Substitutions in a minibinder against FabZ

The binder covers a surface of helices, strands and loops on FabZ, the 3-hydroxyacyl-[acyl-carrier-protein] dehydratase from Burkholderiales. This surface mixes hydrophobic side chains with polar and charged ones. All structures and changes in binding described here are predicted by computation, and none has been measured at the bench.

Target sequence: MNEPAVHLTRRVAHDHPAFAGHFPGQPLWPGVLLLAEVMEALQAAPALAARLGERPTLAQAKFLAPVGPGDTLVVLLYDEPRGLRFELRRGEVLAASGLLLPEAAA

Starting minibinder, 80 residues: NLGLKFKDDKEAYAYVANQADILLPEYSDKIKLQALELLLEVAKEKLDPKDEDDKKLIRAIKFLIEQAEKKVKEEEEKAQ

Predicted starting complex, target first:
Amino acid sequence: MNEPAVHLTRRVAHDHPAFAGHFPGQPLWPGVLLLAEVMEALQAAPALAARLGERPTLAQAKFLAPVGPGDTLVVLLYDEPRGLRFELRRGEVLAASGLLLPEAAA
Amino acid sequence: NLGLKFKDDKEAYAYVANQADILLPEYSDKIKLQALELLLEVAKEKLDPKDEDDKKLIRAIKFLIEQAEKKVKEEEEKAQ
């Protein structure tokens, strides 16, 4: 039972600067682009977006492979009981994954 | 590179704002805000809270989020 709620393909603009990670396995600035792509893709699943709210929290984020200008990304969002699991793939390579949780009440 | 170095908070903010302008220009103001908020969570987890340059970077991200919040609020008021 692994059908994604969202399956989109996006091209990374060729003029984005590349950042070498200052942190092993998780470059800060390329990560923000990937997180923006996740939030953009979430708009295609309004019910899931409503469950998460406007300020979801990030439970797990792994940035596993570099993504650069001109790459084609596959964005996969899975609706799970705890929240949204996301994957971003560059071909067969998992470039990023993580879990977004609904904003905590307190 | 051992990491980013900043002379002061103004330099750190200029850097962060420029990176956001380069990386996020095609997203709506709401998406930009959400992405920056998630970036702050990553930064707080990965950066050293005792490092002076990392502290400037975190403060700069927080300030950019505040500006983005104002922009989203202004857009919502215009839509009413």

The binder's first helix lies against target Trp29 and Val32, while its second runs past target Ala36 and Met39 to the strand containing Leu58. Each mutant carries substitutions in the binder and is compared with the baseline, the best design up to that point.

1. What does E37R/E41Q do in the second helix? Result: The pair is predicted to strengthen binding and becomes the baseline. Binder Glu41 hydrogen-bonds to the backbone of target Leu58, whereas Gln41 also bonds to that of Pro56. An amide can both donate and accept hydrogen bonds, which may outweigh the cost at binder position 37, where a salt bridge to target Arg55 gives way to neighboring like charges.

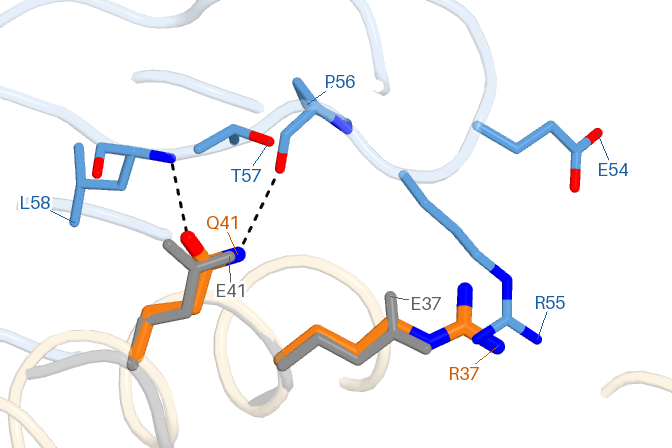
E41Q and E37R beside target Arg55, Pro56 and Leu58, with old side chains gray, new ones orange and target residues blue. Dashes in these pictures mark polar contacts in a single prediction; the text follows the consensus of the predictions, so the two can differ.

2. How does Q19V/A35M/Q41Y fare? Result: It is predicted to weaken binding greatly. In the baseline, these positions meet target Trp29, Ala36 and the Pro56 and Leu58 backbone, respectively. The mutant cannot be placed reliably on the target, so there are no new contacts to explain the loss.

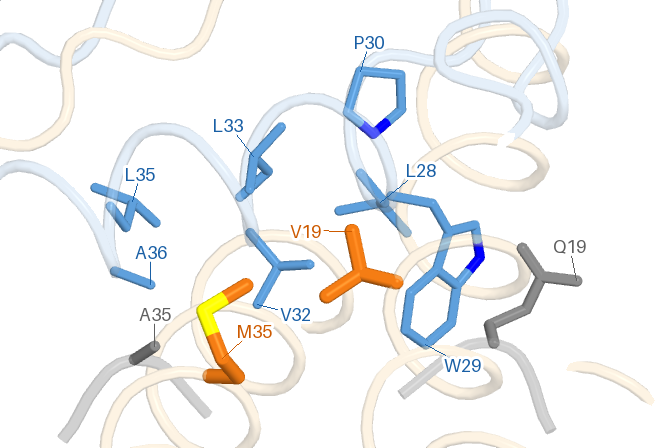
A35M and Q19V, overlaid on the baseline pose near target Trp29, Val32 and Ala36.

3. What follows from Y15F/A17K/I22K/E26G? Result: Predicted binding is essentially unchanged, and the baseline stays. Binder Phe15 rests on target Trp29 without tyrosine's hydrogen bond, suggesting that bond is dispensable. Binder Lys22 only grazes target His16, where isoleucine packs, and neither Lys17 nor Gly26 holds a contact.

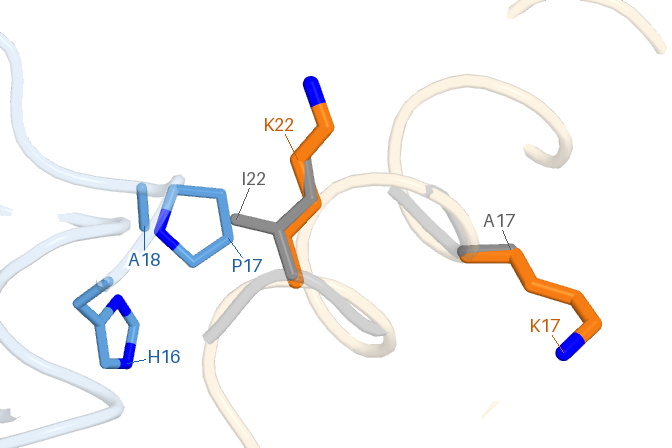
I22K and A17K, shown with target His16, Pro17 and Ala18.

4. What is the effect of V16I/I22F/Q41N? Result: Binding is predicted to weaken sharply. Binder Ile16 still meets target Trp29, and position 22 moves from target His16 to Pro17. The shorter Asn41 keeps the hydrogen bond to target Leu58 but loses that to Pro56, one plausible contributor.

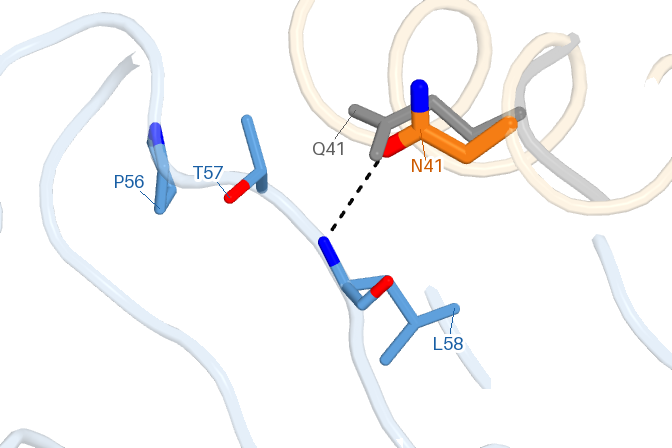
Q41N beside target Pro56, Thr57 and Leu58.

5. How does I22K/L23N/E45R compare? Result: This mutant is predicted to strengthen binding and is carried forward. Binder Arg45 hydrogen-bonds to the backbone of target Leu58, whereas glutamate has no lasting contact. Binder positions 22 and 23 stop packing against target His16, though Asn23 stays on Trp29 and Val32, and binder Pro25 takes up the histidine. Arginine's long donor side chain may help, but its effect is not isolated.

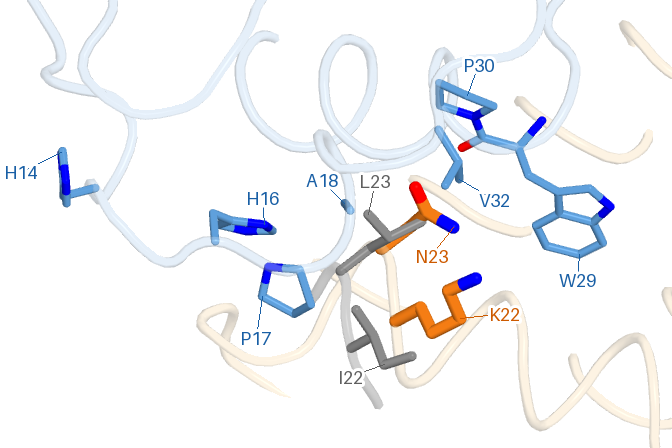
L23N and I22K near target His16, Pro17, Trp29 and Val32.

6. What happens with Q19K/N23D/R45K/L57I? Result: The prediction is weaker binding. Binder Lys45 preserves the hydrogen bond to target Leu58, Asp23 bonds to the backbone of target Val32, and position 57 stays out of contact. However, binder residues 15, 16, 19 and 23 all stop packing against target Trp29, a likely cost.

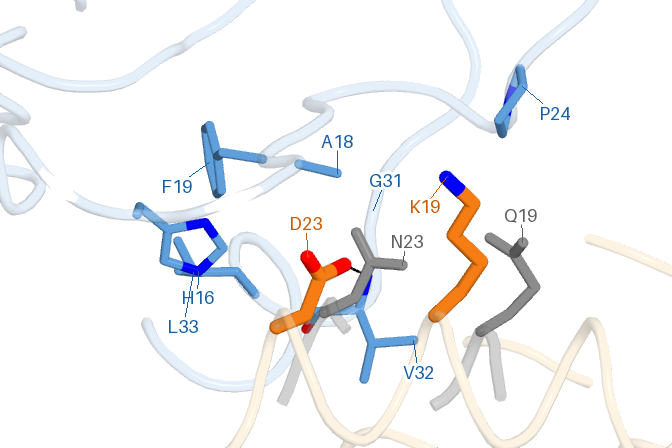
N23D and Q19K with target His16, Val32 and Leu33.

7. What does Q19L/N23P/R45V/K46Q do? Result: It is predicted to weaken binding severely. Binder Leu19 retains target Trp29, but Pro23 turns to target His16, Pro17 and Ala18. Binder Val45 loses the hydrogen bond to target Leu58, and Gln46 loses target Gln26. Proline may also strain the first helix.

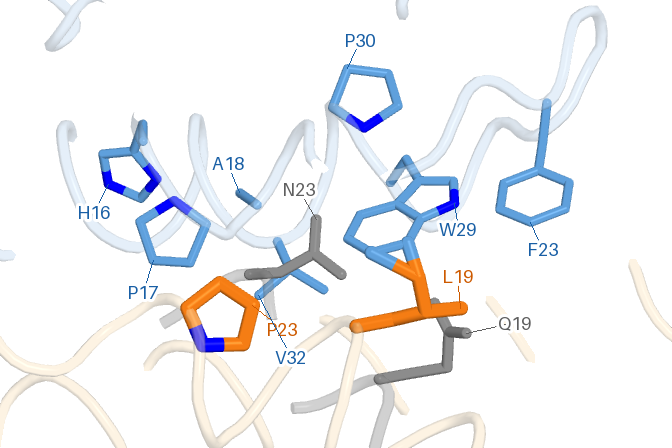
N23P and Q19L near target His16, Pro17, Ala18 and Trp29.

8. How does Q19V/N23F/A43Y/K46Q perform? Result: Predicted binding weakens. Binder positions 19 and 23 both gain target Phe23, with the new phenylalanine also reaching Ala18 and Leu33. Binder Tyr43 adds target Trp29, and Gln46 exchanges target Gln26 for Leu28. This broader hydrophobic contact does not explain the decline.

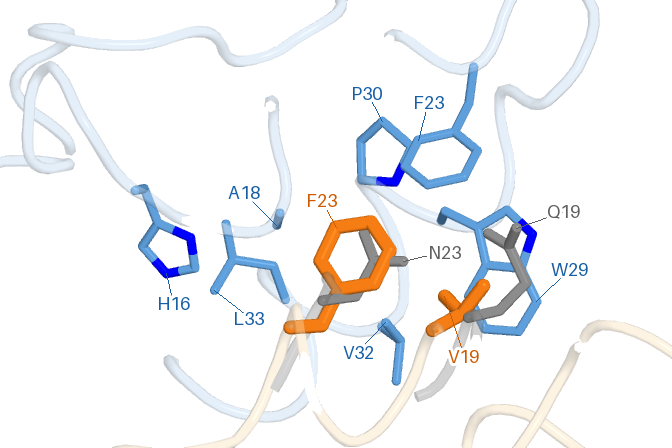
N23F and Q19V among target Ala18, Phe23, Trp29, Val32 and Leu33.

9. What comes of A35T/L36A/R37K/L39Y? Result: These substitutions are predicted to weaken binding. Binder Tyr39 adds hydrogen bonds to the backbone of target Leu28 and Trp29, and Thr35 adds target Leu35. Yet binder Ala36 is out of contact, Lys37 only brushes target Arg55, and Ile31, Leu38 and Val42 lose target Ala36, Leu58 and Leu28, respectively. The second helix may sit less snugly.

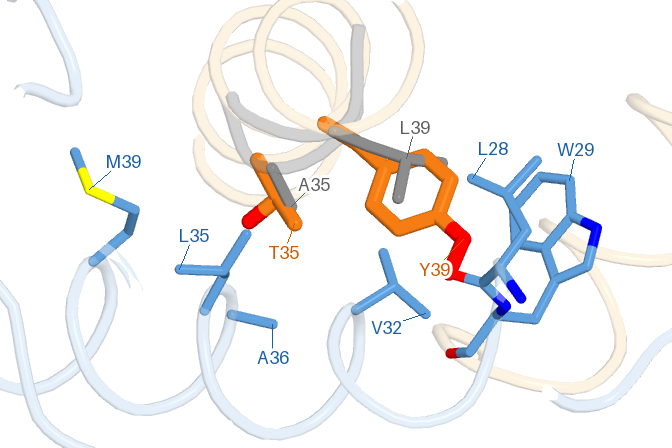
L39Y and A35T beside target Leu28, Trp29, Leu35 and Ala36.

10. What is the effect of Y15F/N18K/K46E/F63R? Result: Predicted binding holds about level, so the baseline remains. Binder Phe15 again keeps target Trp29 without a hydrogen bond, and Glu46 gives up target Gln26, apparently at little cost. Binder positions 18 and 63 have no stable contact before or after.

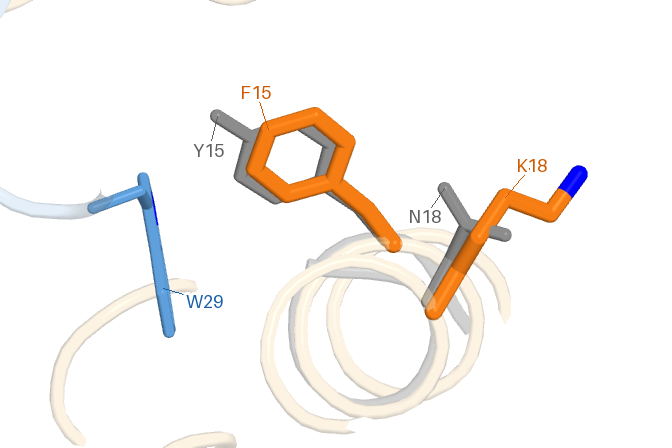
Y15F and N18K, shown with target Trp29.

11. How does V16S/L36F fare? Result: Much weaker binding is predicted. Binder position 16 moves from target Trp29 to Val32, and Phe36 presses on that same valine, which leucine only skims. The binder shifts, and its Tyr15, Gln19 and Asn23 stop packing against the tryptophan. The small polar serine, the bulky ring or both could be responsible.

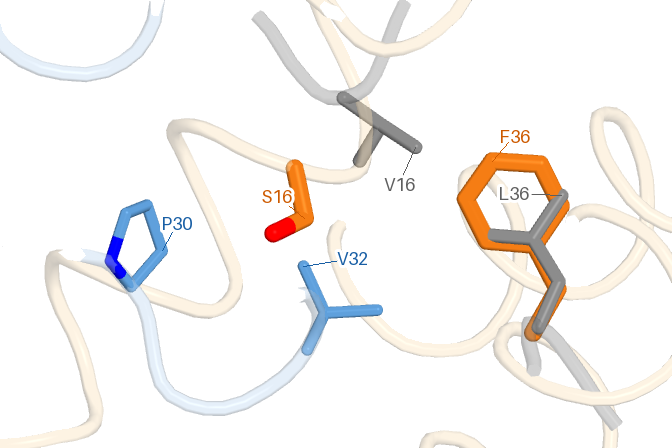
V16S and L36F near target Pro30 and Val32, with the old binder overlaid on the new pose.

12. What happens with Q19W/Q34F? Result: The pair is predicted to weaken binding greatly. Binder Trp19 extends from target Trp29 to Val32 and Leu33, while Phe34 keeps target Met39 and adds Glu54. Binder Asn23, Pro25 and Leu38 lose target Trp29, His16 and Leu58, respectively, suggesting that the large rings disturb the fit.

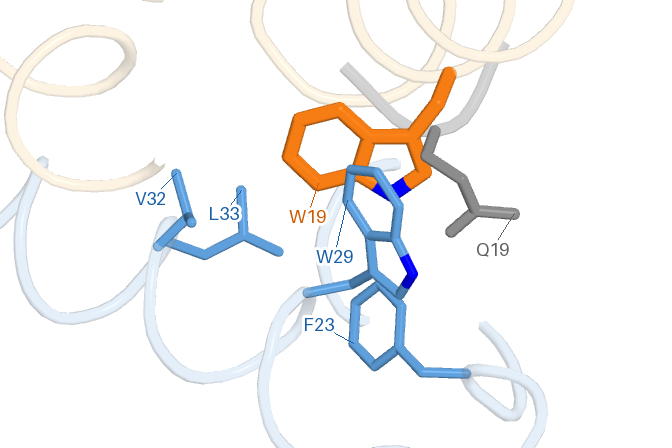
Q19W among target Phe23, Trp29, Val32 and Leu33.

13. What follows from Q19I/L38D/K46A/E69K? Result: Binding is predicted to weaken drastically, and no dependable bound arrangement emerges. In the baseline, binder Leu38 nestles among target Leu35, Met39, Leu58 and Leu100, where a charged aspartate would probably be costly. E69K also reverses the charge that pairs with target Arg55, while the other substitutions alter residues touching target Trp29 and Gln26.

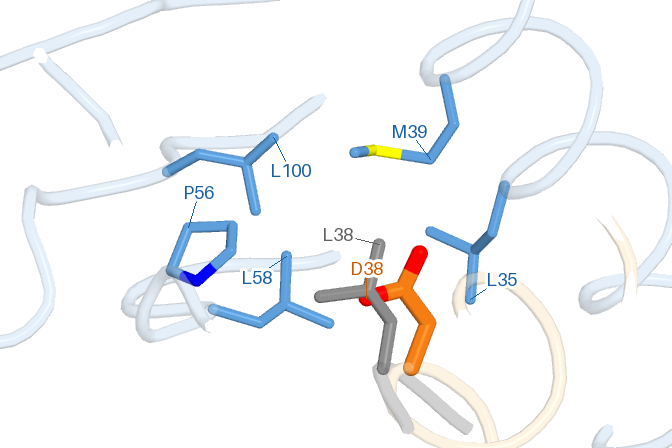
L38D, overlaid on the baseline pose among target Leu35, Met39, Leu58 and Leu100.

14. How does V16F/V42L compare? Result: This mutant is predicted to weaken binding. Binder Phe16 retains target Trp29, and Leu42 trades target Leu28 for Leu35, Leu58 and Phe63. The added bulk may displace neighbors, since binder Tyr15, Leu24 and Pro25 lose their packing against target Trp29, Val32 and His16, respectively.

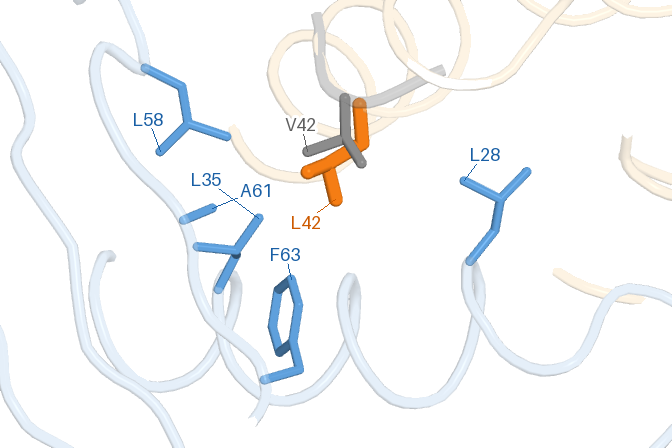
V42L near target Leu28, Leu35, Leu58 and Phe63.

15. What does N1S/Y15F/A20L/P25A do? Result: It is predicted to strengthen binding and becomes the baseline. The substituted residues explain little: Ser1 makes no contact, Phe15 loses a hydrogen bond, Leu20 grazes target Val32 instead of Trp29, and Ala25 leaves target His16. The gain may be indirect. Binder Glu26 now meets that histidine, and binder Leu2 and Leu57 close onto target Trp29, although Asn23 stops packing there.

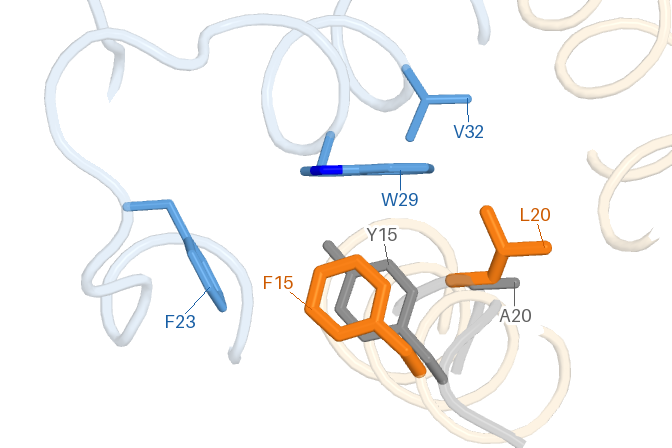
Y15F and A20L near target Phe23, Trp29 and Val32.

16. What comes of A35M/L38F/L39F/R45Y? Result: Predicted binding weakens sharply. Binder Met35 spreads beyond target Ala36 to Val32, Leu35 and Met39, Phe38 adds target Pro56, and Phe39 keeps leucine's partners. Binder Tyr45 loses the hydrogen bond to target Leu58, while Leu2, Phe15 and Val16 leave target Trp29. A bulkier second helix may lever the first away.

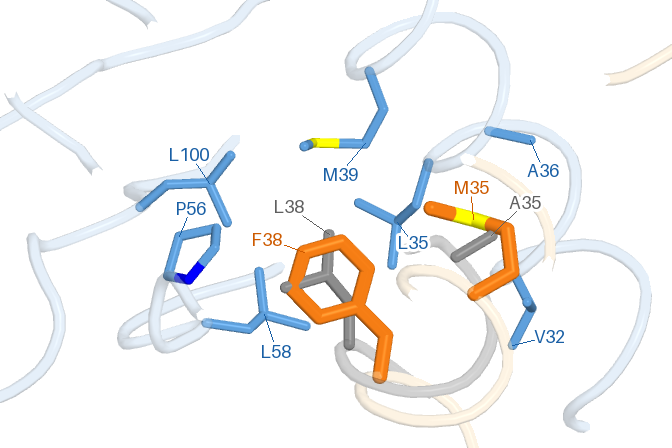
L38F and A35M among target Leu35, Ala36, Met39, Leu58 and Leu100.

17. How does L2H/N23K/E26Q/Q34F perform? Result: The combination is predicted to weaken binding. Binder His2 loses target Trp29, and Lys23 lacks asparagine's hydrogen bond to that residue's backbone. Binder Gln26 only brushes target His16, and the backbone bond between binder Lys22 and target Ala18 disappears. These losses probably outweigh gains such as binder Phe34 reaching target Glu54.

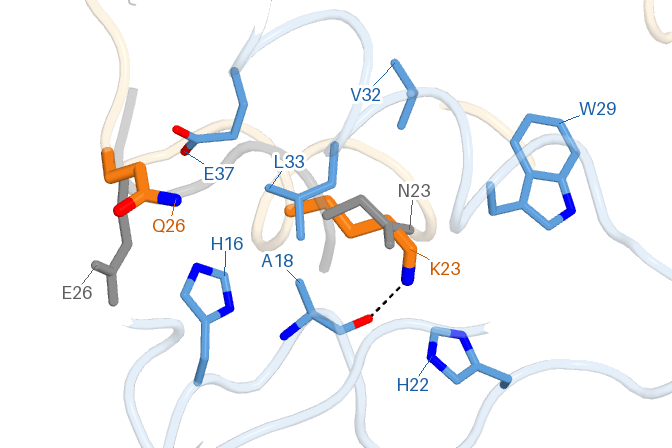
N23K and E26Q near target His16, Ala18, Trp29 and Glu37.

The best design overall is mutant 15, which is predicted to bind far more strongly than the start. It combines E37R/E41Q, I22K/L23N/E45R and N1S/Y15F/A20L/P25A, and its interface is modelled with confidence.

Final sequence: SLGLKFKDDKEAYAFVANQLDKNLAEYSDKIKLQALRLLLQVAKRKLDPKDEDDKKLIRAIKFLIEQAEKKVKEEEEKAQ

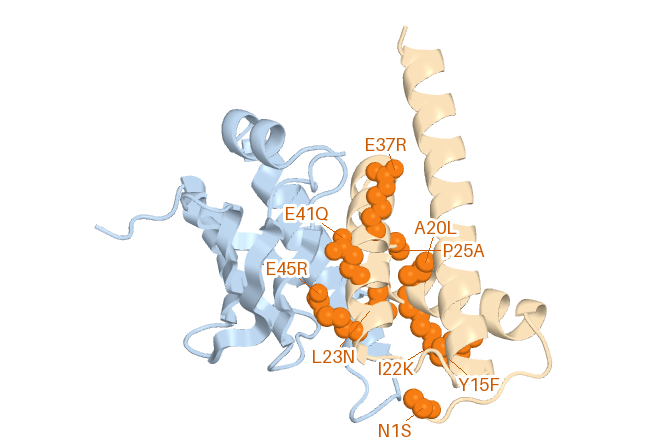
The final complex, with the target pale blue, the binder pale orange and side chains that differ from the start as orange spheres.

The predictions favor a binder that surrounds target Trp29, here with nonpolar Leu2, Phe15, Val16 and Leu57 together with Gln19. Position 15 appears not to need a hydroxyl. On the second helix, they favor aliphatic side chains of modest size: Ile31 and Ala35 against target Ala36, Leu38 among target Leu35, Met39, Leu58 and Leu100, and Leu39 and Val42 against target Leu28.

They also favor polar side chains that reach the target's backbone, with binder Asn23 bonding to target Trp29, Gln41 to target Pro56 and Leu58, and Arg45 to target Leu58. Binder Tyr27 bonds to target Glu37 and binder Glu69 pairs with target Arg55, though neither contribution is tested alone.

The predictions disfavor mutants that replace binder Val16, Gln19, Asn23, Gln41 or Arg45, put a charge at position 38, or add bulk at 34, 35, 38, 39 or 42. Because these substitutions come in groups, individual blame is uncertain, but new contacts repeatedly fail to compensate when the fit around target Trp29 or Leu58 loosens.